# Side-chain swaps in a minibinder against a heme oxygenase

The target, staphylobilin-producing heme oxygenase: MFVNIVQFPPVRKGKDEEFTKWFTWSNAVYEKFDGFISRRLLKPTRGKKNYAAIVEHESEETFMAMHLSDERQTAWEKVEPLLDGSPTPGFYEVIITSENK

The starting binder, 70 residues long: DEELRRLRRRVERYAEFLEKAEREARAARGRSRSSREYYASDLEIVASFLERAAEDLARYIRENPEEVRR

In silico complex, binder last:
Amino acid sequence: MFVNIVQFPPVRKGKDEEFTKWFTWSNAVYEKFDGFISRRLLKPTRGKKNYAAIVEHESEETFMAMHLSDERQTAWEKVEPLLDGSPTPGFYEVIITSENK
Amino acid sequence: DEELRRLRRRVERYAEFLEKAEREARAARGRSRSSREYYASDLEIVASFLERAAEDLARYIRENPEEVRR
């Protein structure tokens, strides 16, 4: 299982609700792609207010097909005005999972 | 040899991803700095994945020379 942990840049002042609505909308776009497993938005509980996301795919190839899709390009263009910068990905492979996931 | 064919197809697929990422990065010229950085990062990521896919193929060939012979 391939995992992308995304660090979002700061959300622009007053745009948090718009950003979370975008995330919800974009989940519906991404879940239609082959190999999609899950996508979660994380809000920090301490410190600066930078959101993160955890994205799970069956494989690196299925992730890349979604990430480079026209639908993903559209999703980026919608969220870009809400952010002060660009996201930073981090790529992982799941090597250990609990038995009763 | 199914593993050789699978590894070759992955390299081919990632090369197609690279071509798309290049087009998107080129089209991002004249857009915001955040968009140019976003698509430049994608291009760098795809190039890195393609490099590893090619390395995996090369390693398989080195370790399985009989699979290259007909």

The site is a mostly helical surface running from the target's E60 to E80. Its nonpolar center, M64 and L68, is flanked by the acidic pair E60 and E61 and by a patch containing R72, Q73 and W76. The target's strands add F2 and F91, and a loop adds G85 to P87. The binder covers this surface with two helices and the loop between them.

Every structure here is a computed model of the complex, and every outcome is a prediction rather than a measurement. Swaps are always in the binder. Each variant is compared with the parent sequence, the best design so far, and its swaps are carried forward only where stated.

## Around the target's M64 and L68

What does R31E/F49L do to the starting design? Predicted affinity is lower. In the binder's loop, R31 forms a salt bridge with the target's E77, which a glutamate cannot replace. On the second helix, F49 rests against the target's F2, E60, M64 and F91, whereas the smaller leucine keeps E60 and M64 but loses both aromatic partners. Either loss could account for the result.

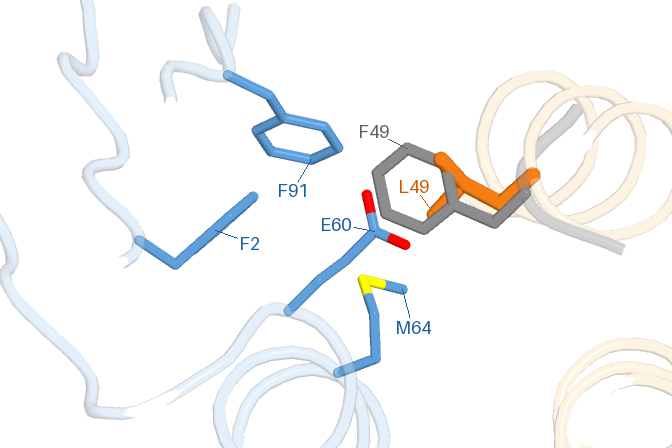
F49L beside the target's F2, E60, M64 and F91, with the old side chain gray, the new one orange and target residues blue. Here and below, any dashes link polar atoms that lie close in one sampled model; some don't hold up in repeat predictions, and the text doesn't count them.

How does F17V/K20L, on the first helix, fare? This variant is expected to be a weaker binder. The ring of F17 spans the target's M64, A65 and L68, while valine reaches only L68. K20 lies along the target's L68 and S69 and pairs its charge with D70, but leucine merely grazes L68. The binder's R13 also loses its salt bridge to the target's E61, so both packing and charge pairing suffer.

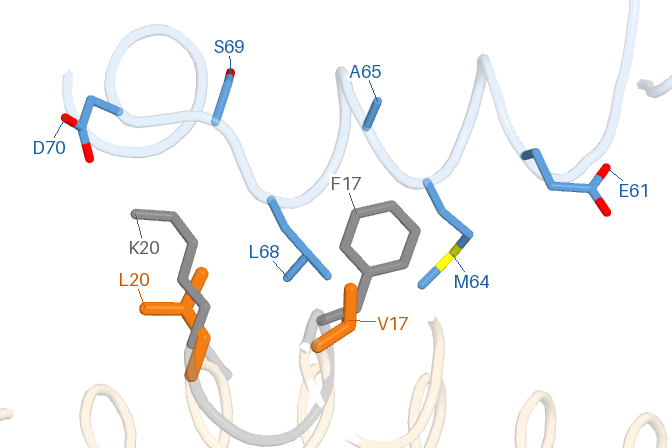
F17V/K20L with the target's M64, A65, L68, S69 and D70.

What happens with K20A/E37D? The pair is predicted to be deleterious. Alanine has neither lysine's reach nor its charge, and the contacts with the target's L68, S69 and D70 disappear. Position 37, on the binder's second helix, only brushes the target's S86 with either acid. The lost lysine is therefore the likelier cause, although it is not tested alone.

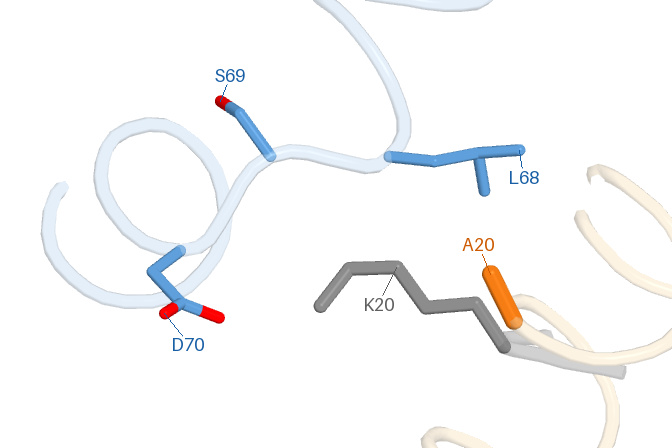
K20A with the target's L68, S69 and D70.

## The W76 patch and the middle of the site

Does S34Y/Y39M change the prediction? Yes, it brings a large predicted loss. At the start of the second helix, the small S34 fits against the target's W76 and G85. Tyrosine keeps G85 and hydrogen bonds to the target's R12 and D84, but gives up W76. Methionine at 39 likewise keeps the target's Q73 and loses W76, and the binder's S35 no longer hydrogen bonds to that tryptophan. The new polar contacts seem a poor trade for this hold on W76.

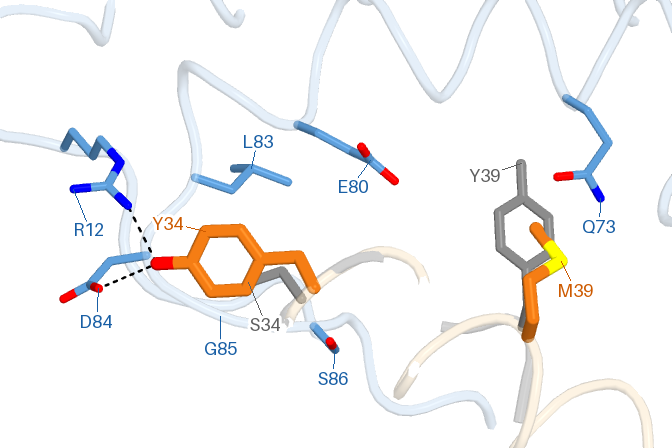
S34Y/Y39M with the target's R12, Q73, D84 and G85.

What about V46W alone? Predicted affinity is much lower. V46, on the second helix, sits against the target's M64 and L68. Tryptophan touches both and adds the target's F63 and H67, while the binder's Y39 and I45 lose contact with Q73 and M64, respectively. A plausible reading is that so bulky a ring crowds the center and disturbs the fit around it. More contacts need not mean a better interface.

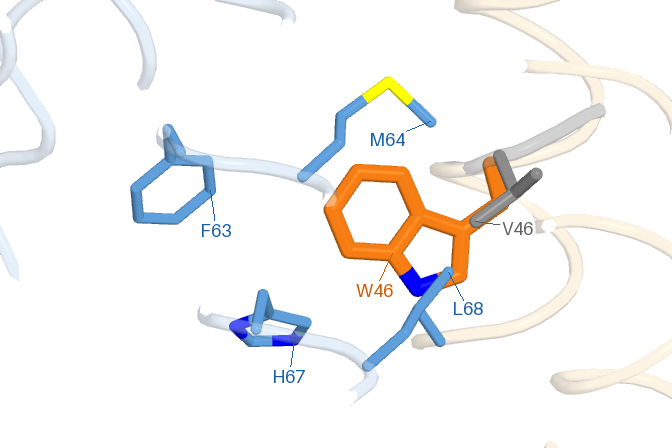
V46W with the target's F63, M64, H67 and L68.

How does E24Q/Y38F compare? It is predicted to be beneficial and becomes the parent sequence. On the first helix, E24 places a negative charge near the target's negative D70. Neutral glutamine removes that likely repulsion and hydrogen bonds to the backbone of the target's L68, as the binder's K20 now does too. On the second helix, F38 gives up tyrosine's hydrogen bond to the target's R72 but stays nestled against R72, W76 and P87. The variant does not show how much each swap contributes.

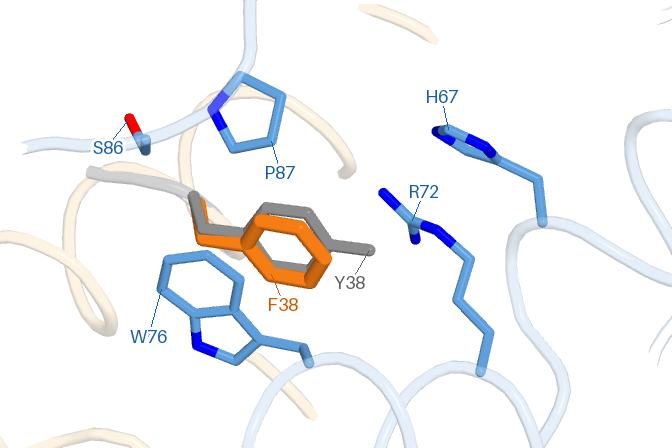
Y38F with the target's R72, W76 and P87.

What does Y39V do in this new parent sequence? It is predicted to be neutral and is not kept. Tyrosine lies against the target's Q73 and W76, whereas valine hardly reaches Q73. The binder's Q24 now packs against Q73 and hydrogen bonds to it, which may make up for the missing ring.

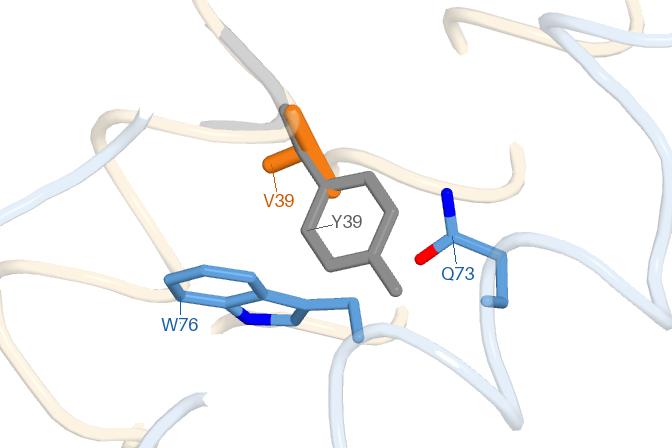
Y39V with the target's Q73 and W76.

And V46I? Predicted affinity is about the same, so the parent sequence keeps valine. Both side chains contact the target's M64 and L68. There appears to be room for one extra carbon here, but nothing to gain from it.

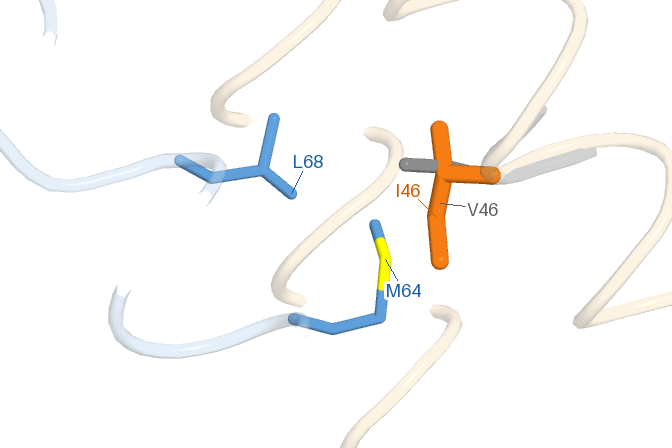
V46I with the target's M64 and L68.

## The acidic rim at the target's E60 and D70

What follows from Y14L/Y39F? The variant is inferior by the score. On the first helix, Y14 lies across the target's E60 and E61 and hydrogen bonds to E60. Leucine, shorter and without a hydroxyl, only skims E60. F39 preserves the packing against the target's Q73 and W76, while the binder's K20 loses its salt bridge to D70 on the target. Since position 39 tolerates even valine, Y14L is the more probable cause.

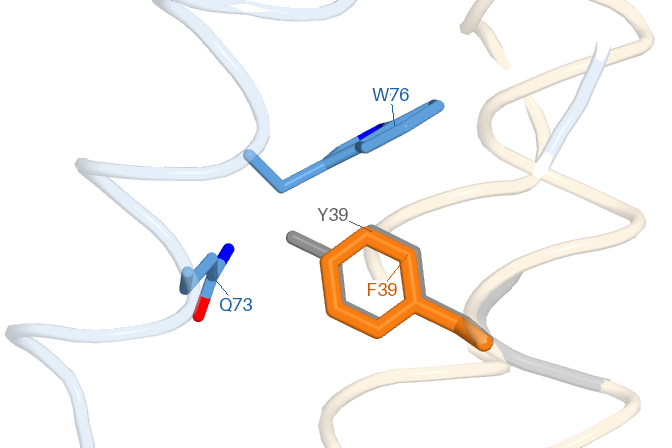
Y39F with the target's Q73 and W76.

Where does Y14N/K20W land? It gives a predicted loss. Asparagine can form hydrogen bonds but seems too short to replace tyrosine at the target's E60 and E61, and it makes only a glancing contact with M64. Tryptophan at 20 covers the target's L68 and S69, yet lacks lysine's salt bridge to D70 and its hydrogen bond to the L68 backbone. The binder's Q24 lets go of that backbone as well.

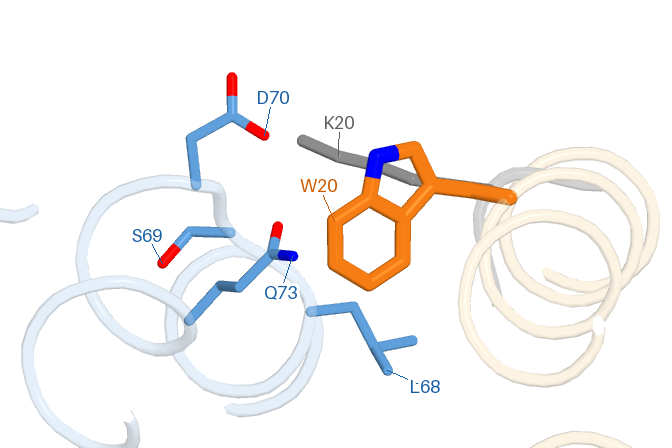
K20W with the target's L68, S69, D70 and Q73.

## Beside the target's H67, L68 and R72

What is the effect of D42I, in the middle of the second helix? The variant is expected to be a much weaker binder. In the parent sequence, D42 hydrogen bonds to the target's H67, touches L68 and forms a salt bridge with R72. Isoleucine offers only packing against H67, and the salt bridge between the binder's K20 and the target's D70 also goes. A nonpolar side chain here probably leaves the target's polar groups without a partner.

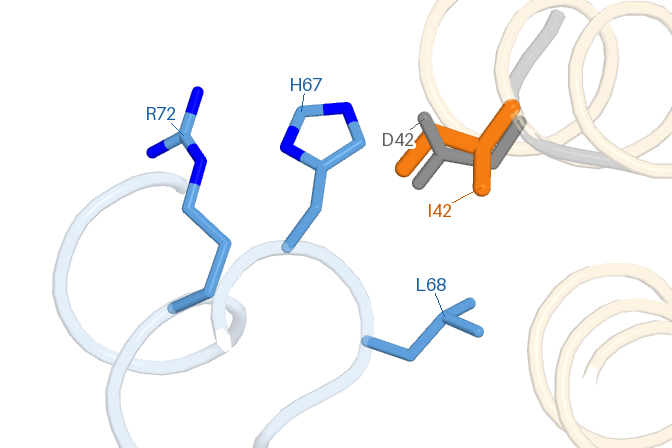
D42I with the target's H67, L68 and R72.

How does A21L/F38Y turn out? It is predicted to be strongly deleterious. On the first helix, leucine presses against the target's L68, which alanine scarcely touches. Y38 regains its hydrogen bond to the target's R72 but loses P87. Meanwhile the binder's K20, S34 and V46 lose packing against the target's L68, W76 and M64, respectively. Leucine may wedge the surfaces apart, though the restored hydroxyl could share the responsibility.

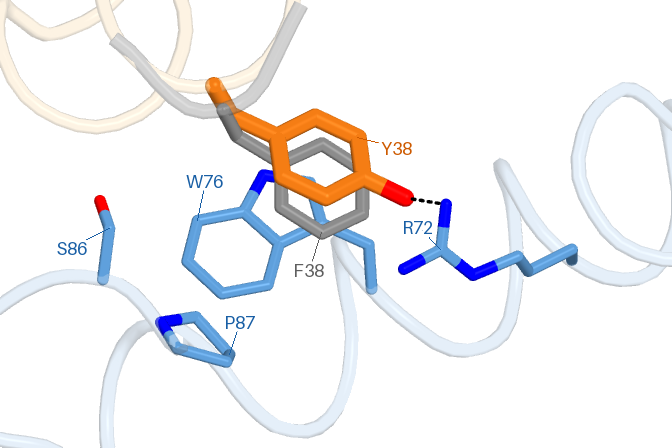
F38Y with the target's R72, W76, S86 and P87.

What if the swap is D42N? Predicted affinity is essentially unchanged, and aspartate stays. Asparagine keeps the hydrogen bond to the target's H67 and the contact with L68, and it meets R72 with a hydrogen bond in place of the salt bridge. Set beside D42I, this suggests that a compact hydrogen-bonding group matters more here than a negative charge.

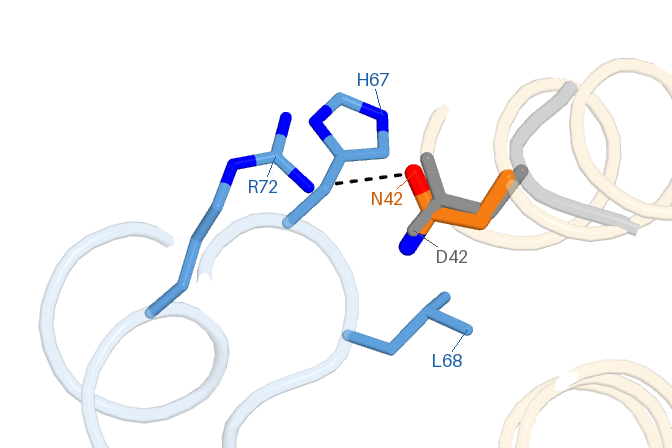
D42N with the target's H67, L68 and R72.

What comes of V46A? Predicted affinity is higher, and the swap joins the parent sequence. Alanine gives up valine's packing against the target's M64 and L68, retaining only a faint touch of M64, so its own contacts do not explain the gain. Elsewhere, the binder's A21 now rests on the target's L68, and its Y39 hydrogen bonds to the target's Q73. With tryptophan strongly disfavored and isoleucine neutral, a small residue at 46 may let both helices settle more closely onto the site.

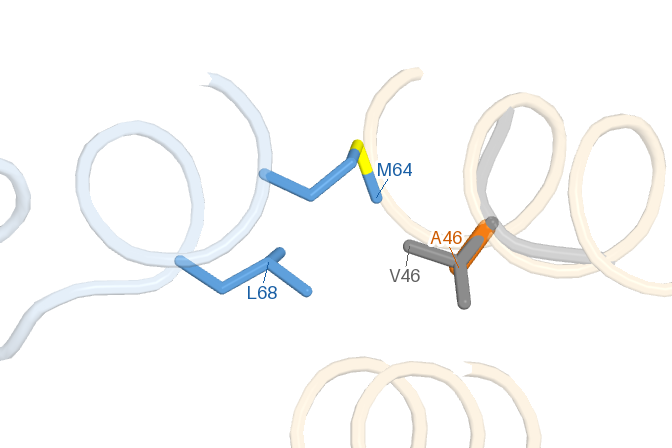
V46A with the target's M64 and L68.

## Across the site, from the target's E80 to E60

How does the updated parent sequence respond to Q24A/S35L? The result is a large predicted loss. Alanine cannot make glutamine's hydrogen bond to the backbone of the target's L68, and the binder's K20 loses its bond there too. Early in the second helix, S35 hydrogen bonds to the target's W76 and E80, whereas leucine lays a nonpolar group against the acidic E77 and E80. Both helices lose polar anchors at once, so the cost cannot be assigned to either swap.

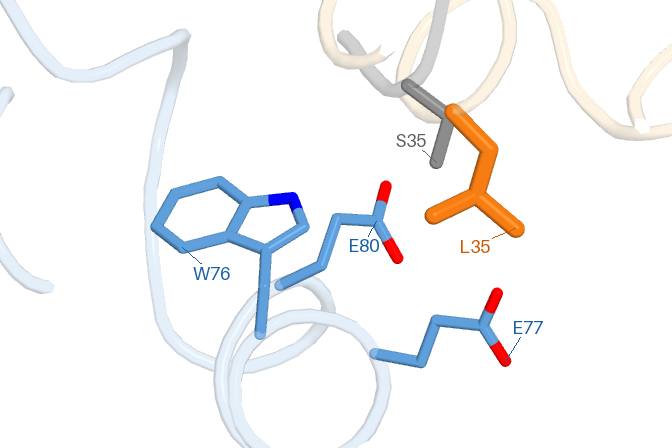
S35L with the target's W76, E77 and E80.

What does I45T/A53R do, farther along the second helix? It is superior by the score, and both swaps are carried forward. Threonine, branched like isoleucine, maintains the contacts with the target's M64 and F91. A53 has no stable partner, but the long, positive arginine forms a salt bridge with the target's E60, as the binder's R10 and R52 lose theirs to that same residue. R53 may be better placed for this pairing, though threonine could also contribute.

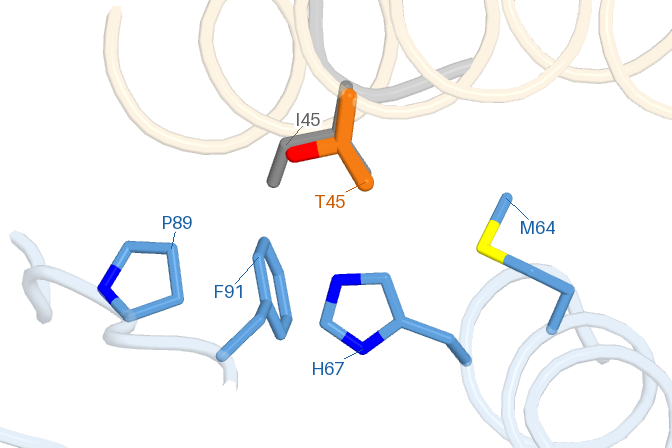
I45T with the target's M64, H67, P89 and F91.

What is the outcome of F17I/Q24S? Predicted affinity is lower. F17 covers the target's E61, M64, A65 and L68, while isoleucine holds only M64 and L68. Serine at 24 hydrogen bonds to the target's Q73 instead of the L68 backbone, and the binder's K20 also loses its bond to that backbone. New salt bridges from the binder's R10 to the target's E60 and E61 apparently do not compensate.

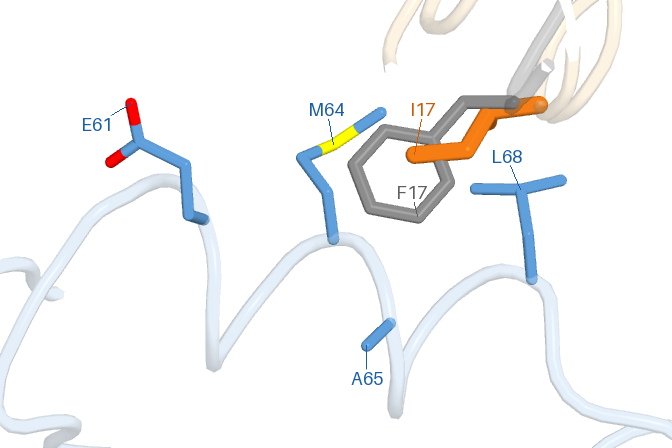
F17I with the target's E61, M64, A65 and L68.

## The whole interface

The best design overall carries E24Q/Y38F/I45T/V46A/A53R. Its predicted affinity is much higher than that of the starting design, and its interface is modeled with confidence.

Its sequence: DEELRRLRRRVERYAEFLEKAERQARAARGRSRSSREFYASDLETAASFLERRAEDLARYIRENPEEVRR

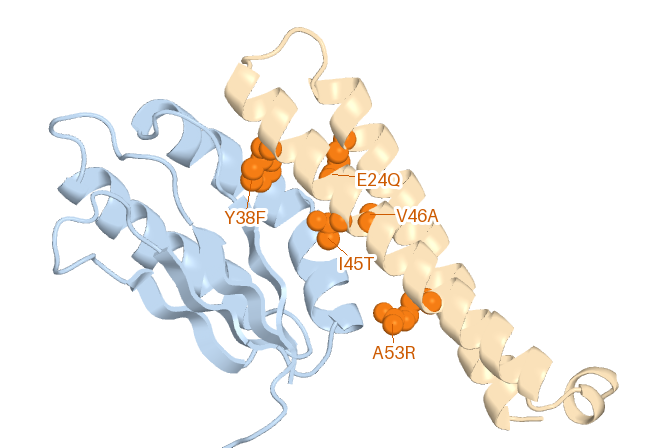
The final complex, with the target pale blue, the binder pale orange and the side chains that differ from the start shown as orange spheres.

The predictions favor a binder with aromatic rings spread across the site: Y14 on the target's E60 and E61, F17 over M64 and L68, F38 against R72, W76 and P87, and F49 beside F2 and F91. Among these rings, they favor a small residue at binder position 46, and probably at 21 and 34. Binder position 39 is more forgiving, and 45 accepts threonine.

The favored polar groups each have a specific partner. Binder position 42 calls for aspartate or asparagine facing the target's H67 and R72. The binder's K20 and Q24 hydrogen bond to the target's L68 backbone, its S35 to the target's W76 and E80, and its R53 pairs with the target's E60. Only positions 39, 42 and 46 are tested by single swaps, so the other preferences are less certain.

The predictions argue most directly against a bulky ring at binder position 46 and a nonpolar residue at 42. They also suggest avoiding a negative charge near the target's D70, smaller replacements for the rings at binder positions 14, 17 and 49, and swaps that sacrifice the hydrogen bonds to the target's W76 or L68 backbone.